Changing a minibinder against a Bacteroidota DUF4397 protein

The target is a DUF4397 domain-containing protein from Bacteroidota, or possibly one domain of it.

Target sequence: MKSVKASLFIGLMLFFFASCNKPDSGASEPYPKQVNITYRVSSTMTNSLGLITYDNETGGQSSVSNPALPYSKTITKTVDKYDIITLGYFVNPAQTVKLEIVVDNQVVKSQVYTVPNAAMSYTFQ

Starting binder sequence: DEEEEEELKKKKKRREKLMISFQRFLFTMLRYVIKNNGHLNDDYIAEILQSLFEAFVEEIANQQ

In silico complex, binder last:
């Protein structure tokens, strides 16, 4: 008796979570569109040396030397379908670094690295 | 097919942009290292290049 009621309750909770976890409407604004892009970088250590690079709103690449971590930078950019943005880091010594790209308050790419330098990209879909 | 050829050209252009972004990052990173460490040795350069190349290969593979 107890196991049957528990299974039904758990099944119901999973059903609610599945419904709540469905993405909002599949309709996003058509391209080209203006978006807010937030680049975030965090680490398990306080950096003694470091570099962050990211694609900026003008189509170029910006860099920050020896930033305070965690680092966050928000830009506003008009993007087209399949445009690419990049986020990269260098740290010394090697440490655990998390890179995140957030578009309009949604994390669209997140990676954890343990190498001294890496970069990742996001392609607008 | 003209539409298919246009899509292949766009895909090639996107891969070129990604490559250019990684090249700019590489040179910015090397310039930073020289400025802050005062030297580059072959082993340190090799580690930087290997790590960035592996990240680039992964990003190219994720382009679809």
């Amino acid at each position: 008796m107890k196991s049957v009621k528990a299974s039904l309750f758990i099944g119901l909770m999973l059903f609610f979570f599945a419904s709540c976890n469905k993405p909002d409407s599949g309709a996003s604004e058509p391209y080209p569109k203006q978006v807010n892009i937030t680049y975030r970088v965090s680490s398990t250590m306080t950096n003694s040396l470091g570099l962050i690079t990211y694609d900026n709103e003008t189509g170029g690449q910006s860099s920050v030397s020896n930033p305070a971590l965690p680092y966050s930078k928000t830009i506003t950019k008009t993007v087209d379908k399949y445009d690419i943005i990049t986020l990269g880091y260098f740290v010394n010594p090697a440490q655990t670094v998390k890179l995140e790209i957030v578009v309009d308050n949604q994390v669209v790419k997140s990676q954890v690295y343990t190498v001294p330098n890496a970069a990742m990209s996001y392609t607008f879909q | 097919d003209e539409e298919e050829e246009e899509e292949l050209k766009k895909k090639k252009k996107r891969r070129e942009k990604l490559m250019i972004s990684f090249q700019r990052f590489l040179f910015t990173m090397l310039r930073y290292v020289i400025k802050n460490n005062g030297h580059l040795n072959d082993d340190y350069i090799a580690e930087i290049l290997q790590s960035l190349f592996e990240a680039f290969v992964e990003e190219i593979a994720n382009q679809q």

All structures and binding outcomes here are computational estimates, and none has been measured.

What do Arg24Thr and Glu59Gln do to the starting binder?

Prediction: The candidate is expected to be a much weaker binder, with no reliable pose. In the starting design, binder Arg24 rests against target Gln61, while binder Glu59 forms a salt bridge with target Lys109, packs against target Met120 and hydrogen-bonds to target Ser121. Glutamine keeps the size but loses the charge, which may matter, although shortening Arg24 could also contribute.

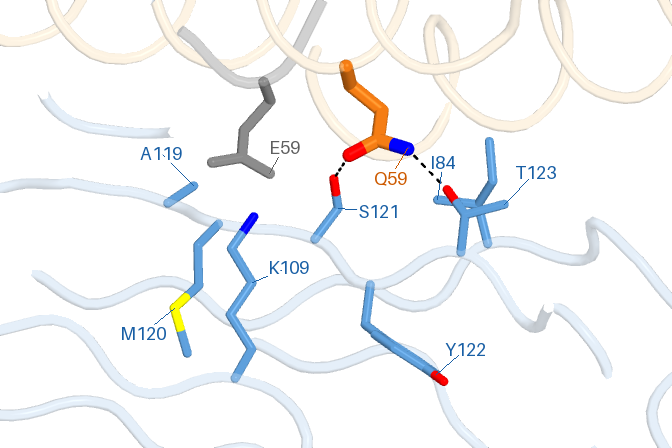
Glu59Gln near target Lys109, Met120 and Ser121, with the old side chain gray, the new one orange and target residues blue. Only one of the repeated predictions is pictured each time, with dashes for its possible hydrogen bonds; the text counts only contacts that most of the models share.

How does the binder fare with Tyr44Phe and Ala55Gln, both in its second helix?

Prediction: It underperforms badly in silico. Phe44 lies against target Phe90 as the tyrosine does. Gln55 keeps alanine's contact with target Ala118 and adds hydrogen bonds to the backbone of target Asn117 and Ala119. These contacts do not explain the loss.

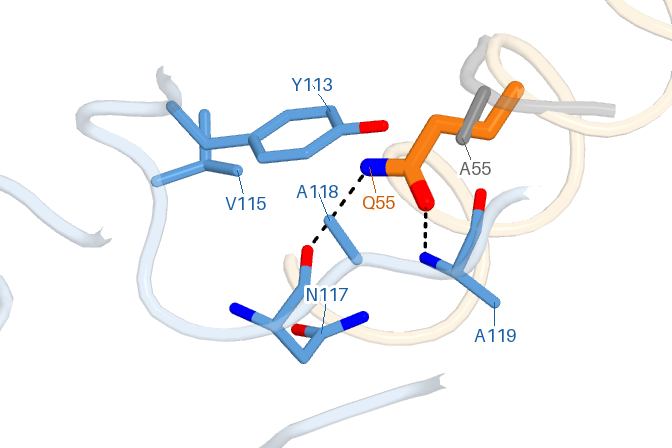
Ala55Gln by target Asn117, Ala118 and Ala119, with the old binder laid onto the new pose.

What if Phe22Trp and Tyr32Trp enlarge two rings on the first helix?

Prediction: Predicted affinity decreases sharply, and the pose becomes uncertain. Binder Phe22 normally touches target Ala119. Binder Tyr32 sits among target Gly50, Leu51, Ser65, Asn66 and Phe90, hydrogen-bonding to Gly50 and Asn66. One or both sites may lack room for tryptophan.

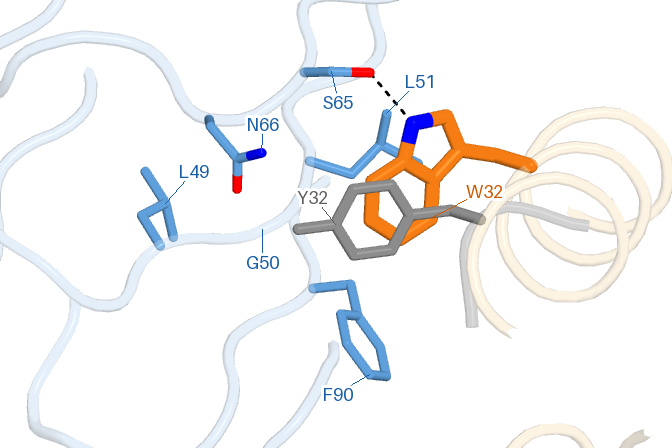
Tyr32Trp among target Gly50, Leu51, Ser65, Asn66 and Phe90.

What follows from Glu59Ala and Gln63Val, near the binder's C-terminus?

Prediction: The pair is predicted to impair binding severely. The links from binder Glu59 to target Lys109 and Ser121 disappear, as does the hydrogen bond from binder Gln63 to target Thr123. Neither nonpolar replacement holds a steady contact, and the binder takes a different pose, perhaps because this end has lost its polar anchors.

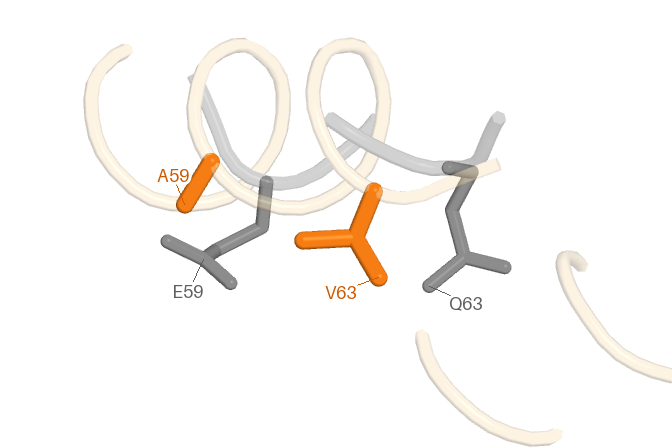
Glu59Ala and Gln63Val, with the old binder laid onto the new pose and no target residue near enough to draw.

What about pairing Glu59Ala with Ser51Asn?

Prediction: The candidate underperforms in silico. Binder Ser51 simply packs against target Asn117, whereas Asn51 adds hydrogen bonds to it and reaches target Val115. Ala59, however, only grazes target Ser121, and the pose shifts. The new bonds apparently do not make up for the missing glutamate.

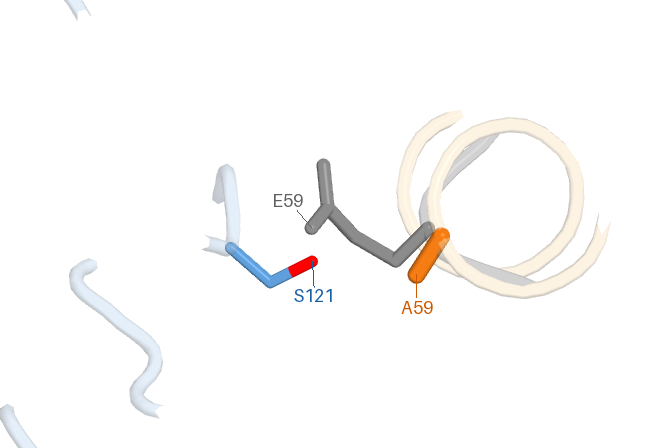
Glu59Ala near target Ser121, with the old binder laid onto the new pose.

What is the effect of Ser21Lys and Tyr32Phe on the first helix?

Prediction: Predicted affinity increases, and this candidate becomes the working design. Binder Lys21 keeps serine's backbone hydrogen bond with target Gln61 and its contact with target Thr86. Its longer, positive side chain also packs against target Ile84 and forms a salt bridge with target Asp55. Binder Phe32 gives up tyrosine's hydrogen bonds but still packs against target Gly50, Leu51, Ser65 and Phe90, while binder Gln63 loses its bond to target Thr123. The salt bridge is a plausible source of the gain, though neither change is tested alone.

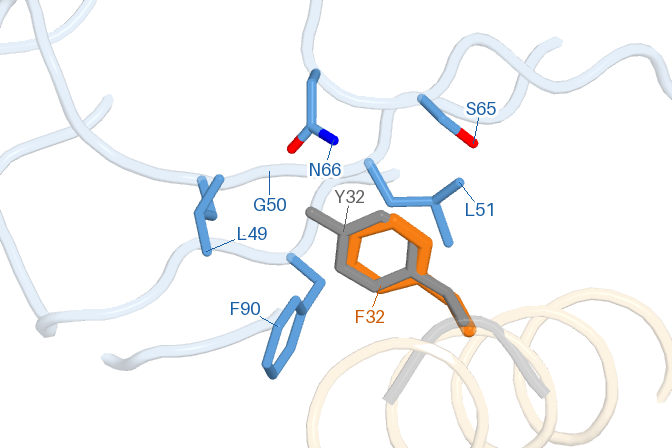
Tyr32Phe among target Gly50, Leu51, Ser65, Asn66 and Phe90.

How does the working design respond to Leu52Ala and Glu59Leu?

Prediction: It is expected to become a far weaker binder. Binder Leu52 only brushes target Asn117 and Ala119, and in the shifted pose Ala52 brushes target Met13 instead. Leucine at 59 can supply neither glutamate's charge nor its side-chain hydrogen bonds, and it finds no lasting contact.

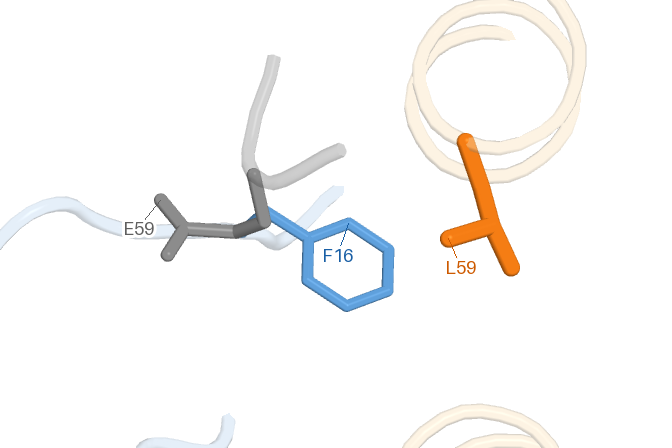
Glu59Leu near target Phe16, with the old binder laid onto the new pose.

What happens with Phe22Arg and Ala55Leu?

Prediction: These changes are predicted to impair binding greatly. Binder Phe22 and Ala55 pack against target Ala119 and Ala118, respectively, but neither replacement keeps a steady contact. The pose shifts, and binder Lys21 and Ile48 lose their backbone hydrogen bonds to the target. This small nonpolar patch may suit neither a charge at 22 nor extra bulk at 55.

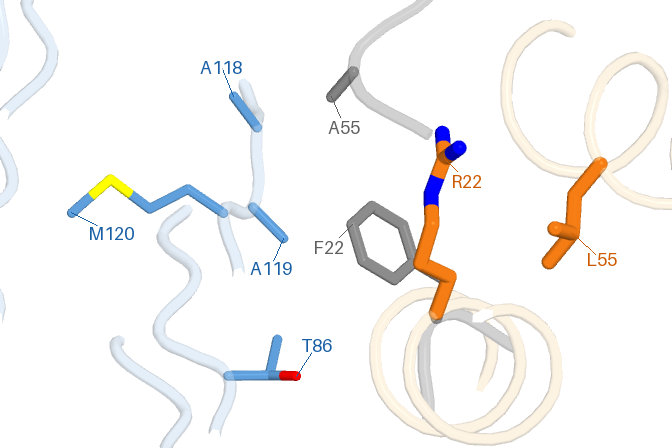
Phe22Arg and Ala55Leu near target Thr86, Ala118, Ala119 and Met120.

Where do Thr28Leu and Phe32Ser leave the binder?

Prediction: Predicted affinity decreases steeply, with no dependable pose. Binder Thr28 only skims target Leu51, Thr53 and Ser63, whereas binder Phe32 covers a broad patch including target Leu51 and Phe90. Serine is probably too small and polar to replace that ring, though the larger leucine may share the blame.

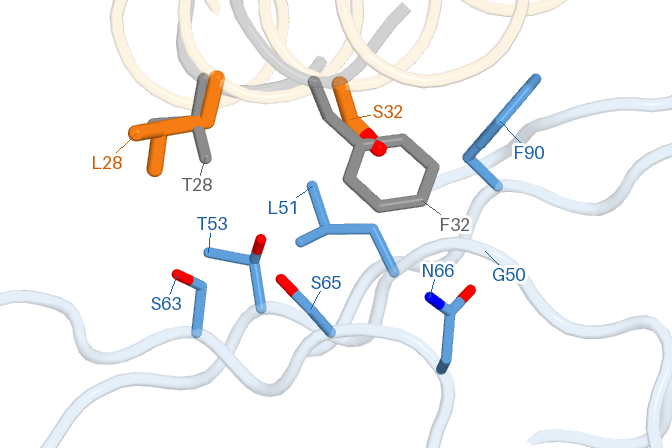
Phe32Ser and Thr28Leu near target Gly50, Leu51, Thr53, Ser63 and Phe90.

What comes of Leu18Phe together with Phe25Met?

Prediction: The candidate underperforms by a wide margin in silico, and its placement is uncertain. In the working design, binder Leu18 meets target Ile84, and binder Phe25 lies across target Thr53, Gly88, Tyr89 and Ala119. Glycine leaves an open spot on a strand that a flat ring can cover, and flexible methionine may fill it less well. The added bulk at 18 could also be unhelpful.

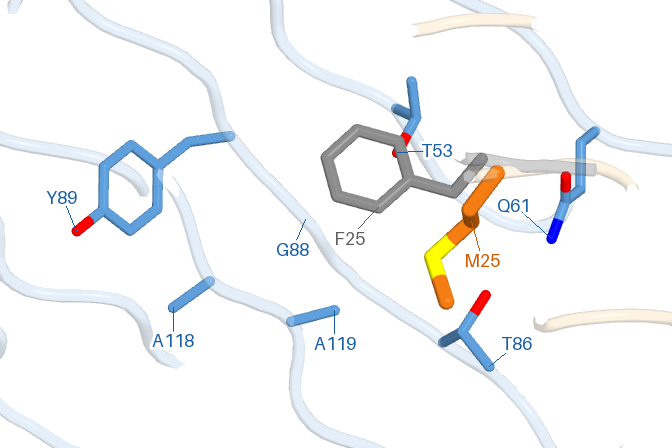
Phe25Met beside target Thr53, Gly88, Tyr89 and Ala119.

How do Arg14Lys and Ser51Val compare with the working design?

Prediction: A much weaker binder is expected. Binder Lys14 keeps arginine's contact with target Tyr82, and adds packing against target Ile84 and a salt bridge with target Asp83. Binder Val51 touches target Val115 as well as Asn117. Yet the pose shifts, and binder Ile48 loses its backbone hydrogen bond with target Asn117. Valine's branched side chain may fit this helical position poorly, but the cause is unresolved.

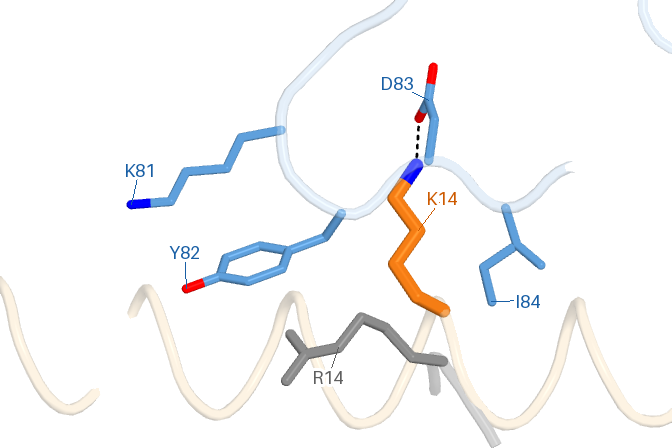
Arg14Lys by target Lys81, Tyr82, Asp83 and Ile84.

And Lys21Val with Phe25His?

Prediction: Predicted affinity decreases greatly. Of lysine's contacts, binder Val21 keeps only target Thr86, losing the salt bridge with target Asp55. Binder His25 retains phenylalanine's packing partners and adds a hydrogen bond to target Thr53. The lost charge pair, the more polar ring or both may be responsible.

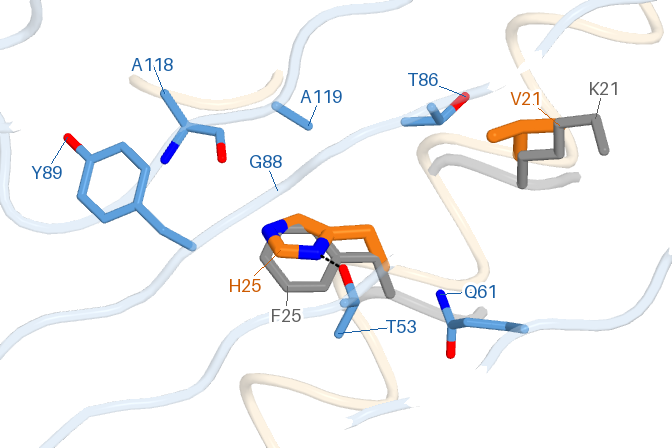
Phe25His and Lys21Val near target Thr53, Gln61, Thr86, Gly88 and Tyr89.

What do Asn36Glu and Asn62Glu, one on each helix, bring about?

Prediction: The candidate outperforms the working design in silico and replaces it. Binder Asn36 makes only glancing contact with target Asn66, whereas Glu36 packs against target Leu49. Binder Asn62 has no steady partner, but Glu62 joins Glu59 in forming a salt bridge with target Lys109. A second acid near that lysine may secure the helix end, although the two changes cannot be credited separately.

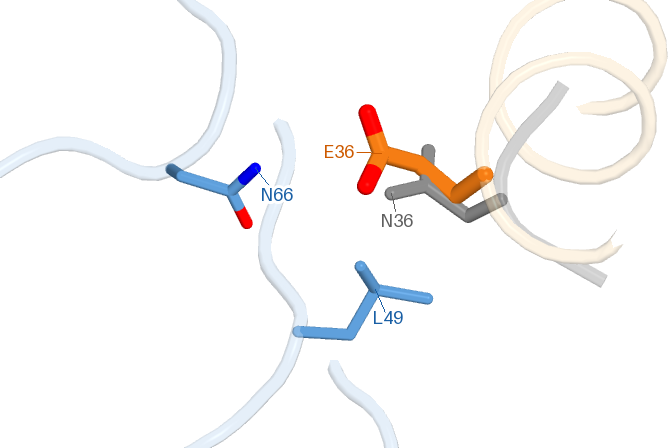
Asn36Glu near target Leu49 and Asn66.

What results from Lys10Ile and Ser51Asn?

Prediction: Predicted affinity stays about the same, so the working design is kept. Binder position 10 has no steady target contact with either side chain. Binder Asn51 packs against target Val115 and Asn117, as serine now does, and adds a hydrogen bond to the latter. Asparagine seems tolerated, which points to Glu59Ala as the likelier problem in their earlier pairing.

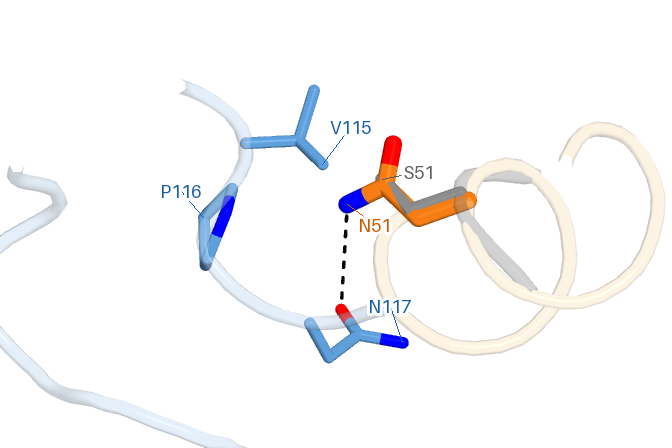
Ser51Asn beside target Val115, Pro116 and Asn117.

How does the second helix take Ile48Val and Glu59Pro?

Prediction: Binding is predicted to be heavily impaired, and no trustworthy pose emerges. Binder Ile48 packs against target Phe90 and has a backbone hydrogen bond with target Asn117, and the shorter valine may fall short of that ring. Proline at 59 removes an acid facing target Lys109 and also tends to disrupt helices.

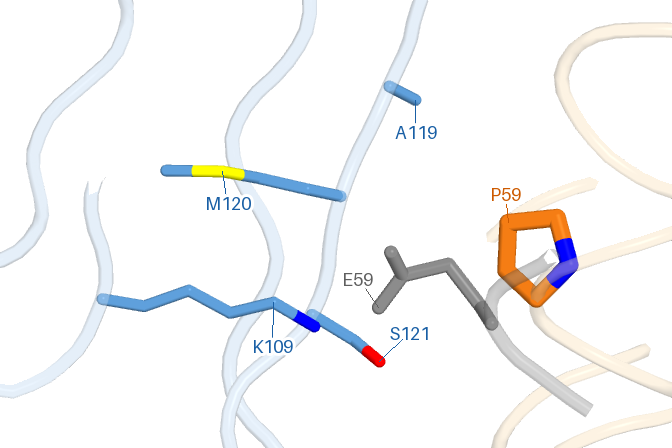
Glu59Pro near target Lys109, Ala119, Met120 and Ser121.

What if the changes are Lys21Gly and Ile48Glu?

Prediction: The candidate is expected to be a far weaker binder, with no convincing pose. Glycine at binder position 21 has no side chain to reach target Asp55, Ile84 or Thr86, and may loosen the helix. Glutamate at 48 puts a charge where isoleucine meets the nonpolar target Phe90. Either could be costly.

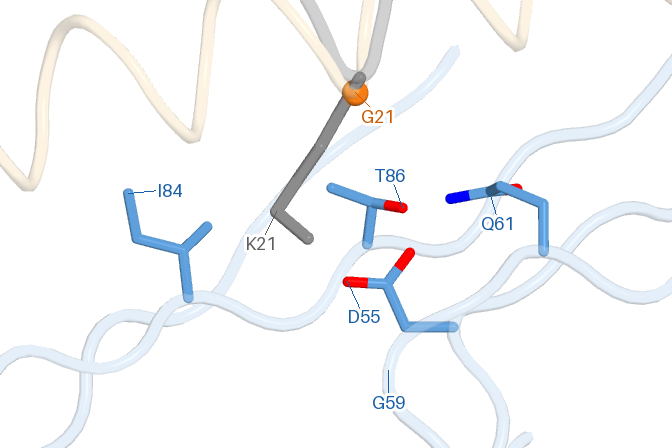
Lys21Gly near target Asp55, Gln61, Ile84 and Thr86.

How does the combination of Glu47His and Glu59Ser perform?

Prediction: It underperforms markedly in silico. Binder His47 rests on target Pro116 as glutamate does. Binder Ser59 keeps a hydrogen bond to target Ser121 but loses target Lys109 and Met120. The pose shifts, drawing binder Met29 away from target Leu51 and Phe90. A hydrogen bond alone seems a poor substitute for glutamate's reach and charge.

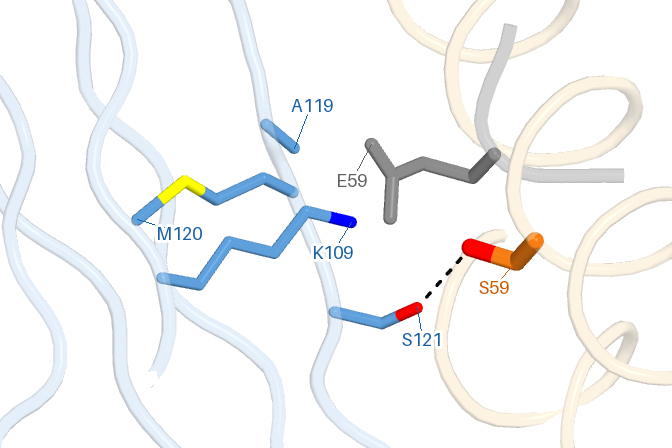
Glu59Ser near target Lys109, Ala119, Met120 and Ser121.

What do Phe22Met and Phe25Tyr do at the middle of the first helix?

Prediction: Predicted affinity decreases substantially. Binder Met22 still touches target Ala119. Binder Tyr25 gains hydrogen bonds to the backbone of target Tyr89 and Ala118 but loses phenylalanine's packing against target Thr53 and Tyr89. The pose shifts, and binder Lys21 loses its backbone bond with target Gln61. Accommodating the hydroxyl may displace the helix, though Met22 could contribute too.

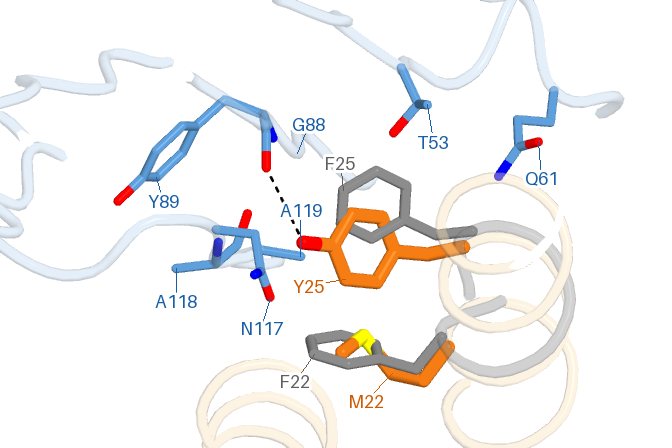
Phe25Tyr and Phe22Met near target Thr53, Gly88, Tyr89, Ala118 and Ala119.

The best design overall carries Ser21Lys, Tyr32Phe, Asn36Glu and Asn62Glu. It outperforms the starting binder in silico, and its interface is modelled with confidence.

Final binder sequence: DEEEEEELKKKKKRREKLMIKFQRFLFTMLRFVIKENGHLNDDYIAEILQSLFEAFVEEIAEQQ

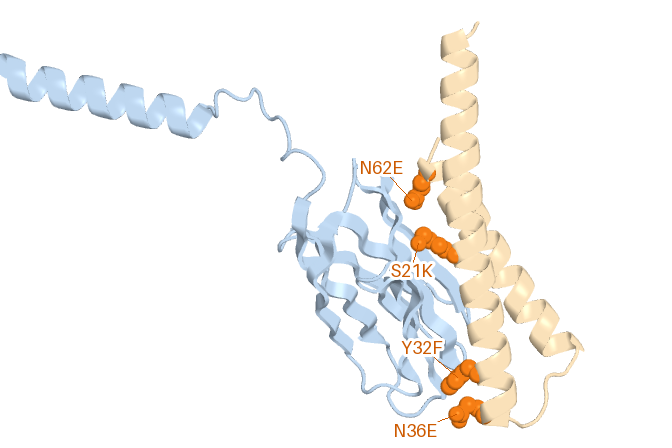
The whole final complex, with the target pale blue, the binder pale orange and side chains that differ from the start as orange spheres.

What does this target want from a binder?

The predictions favor nonpolar packing across the target's strands, flanked by matched charges. Binder Phe25 covers target Gly88 and its neighbors, Phe22 meets target Ala119, and Met29, Phe32, Val33, Tyr44 and Ile48 gather around target Phe90. On one flank, binder Lys21 pairs with target Asp55. On the other, binder Glu59 and Glu62 pair with target Lys109, and Glu59 also hydrogen-bonds to target Ser121. Binder Glu36 adds packing against target Leu49. Along target Val115 to Ala118, the predictions favor serine or asparagine at binder position 51 and alanine at 55.

They disfavor replacing binder Glu59, Phe22, Phe25 or Ile48, shortening Lys21, putting tryptophan or serine at 32, and enlarging Ala55. Because changes come in pairs, these cautions are inferences, best supported for Glu59. Extra hydrogen bonds or salt bridges alone do not guarantee stronger predicted binding, particularly when the pose shifts.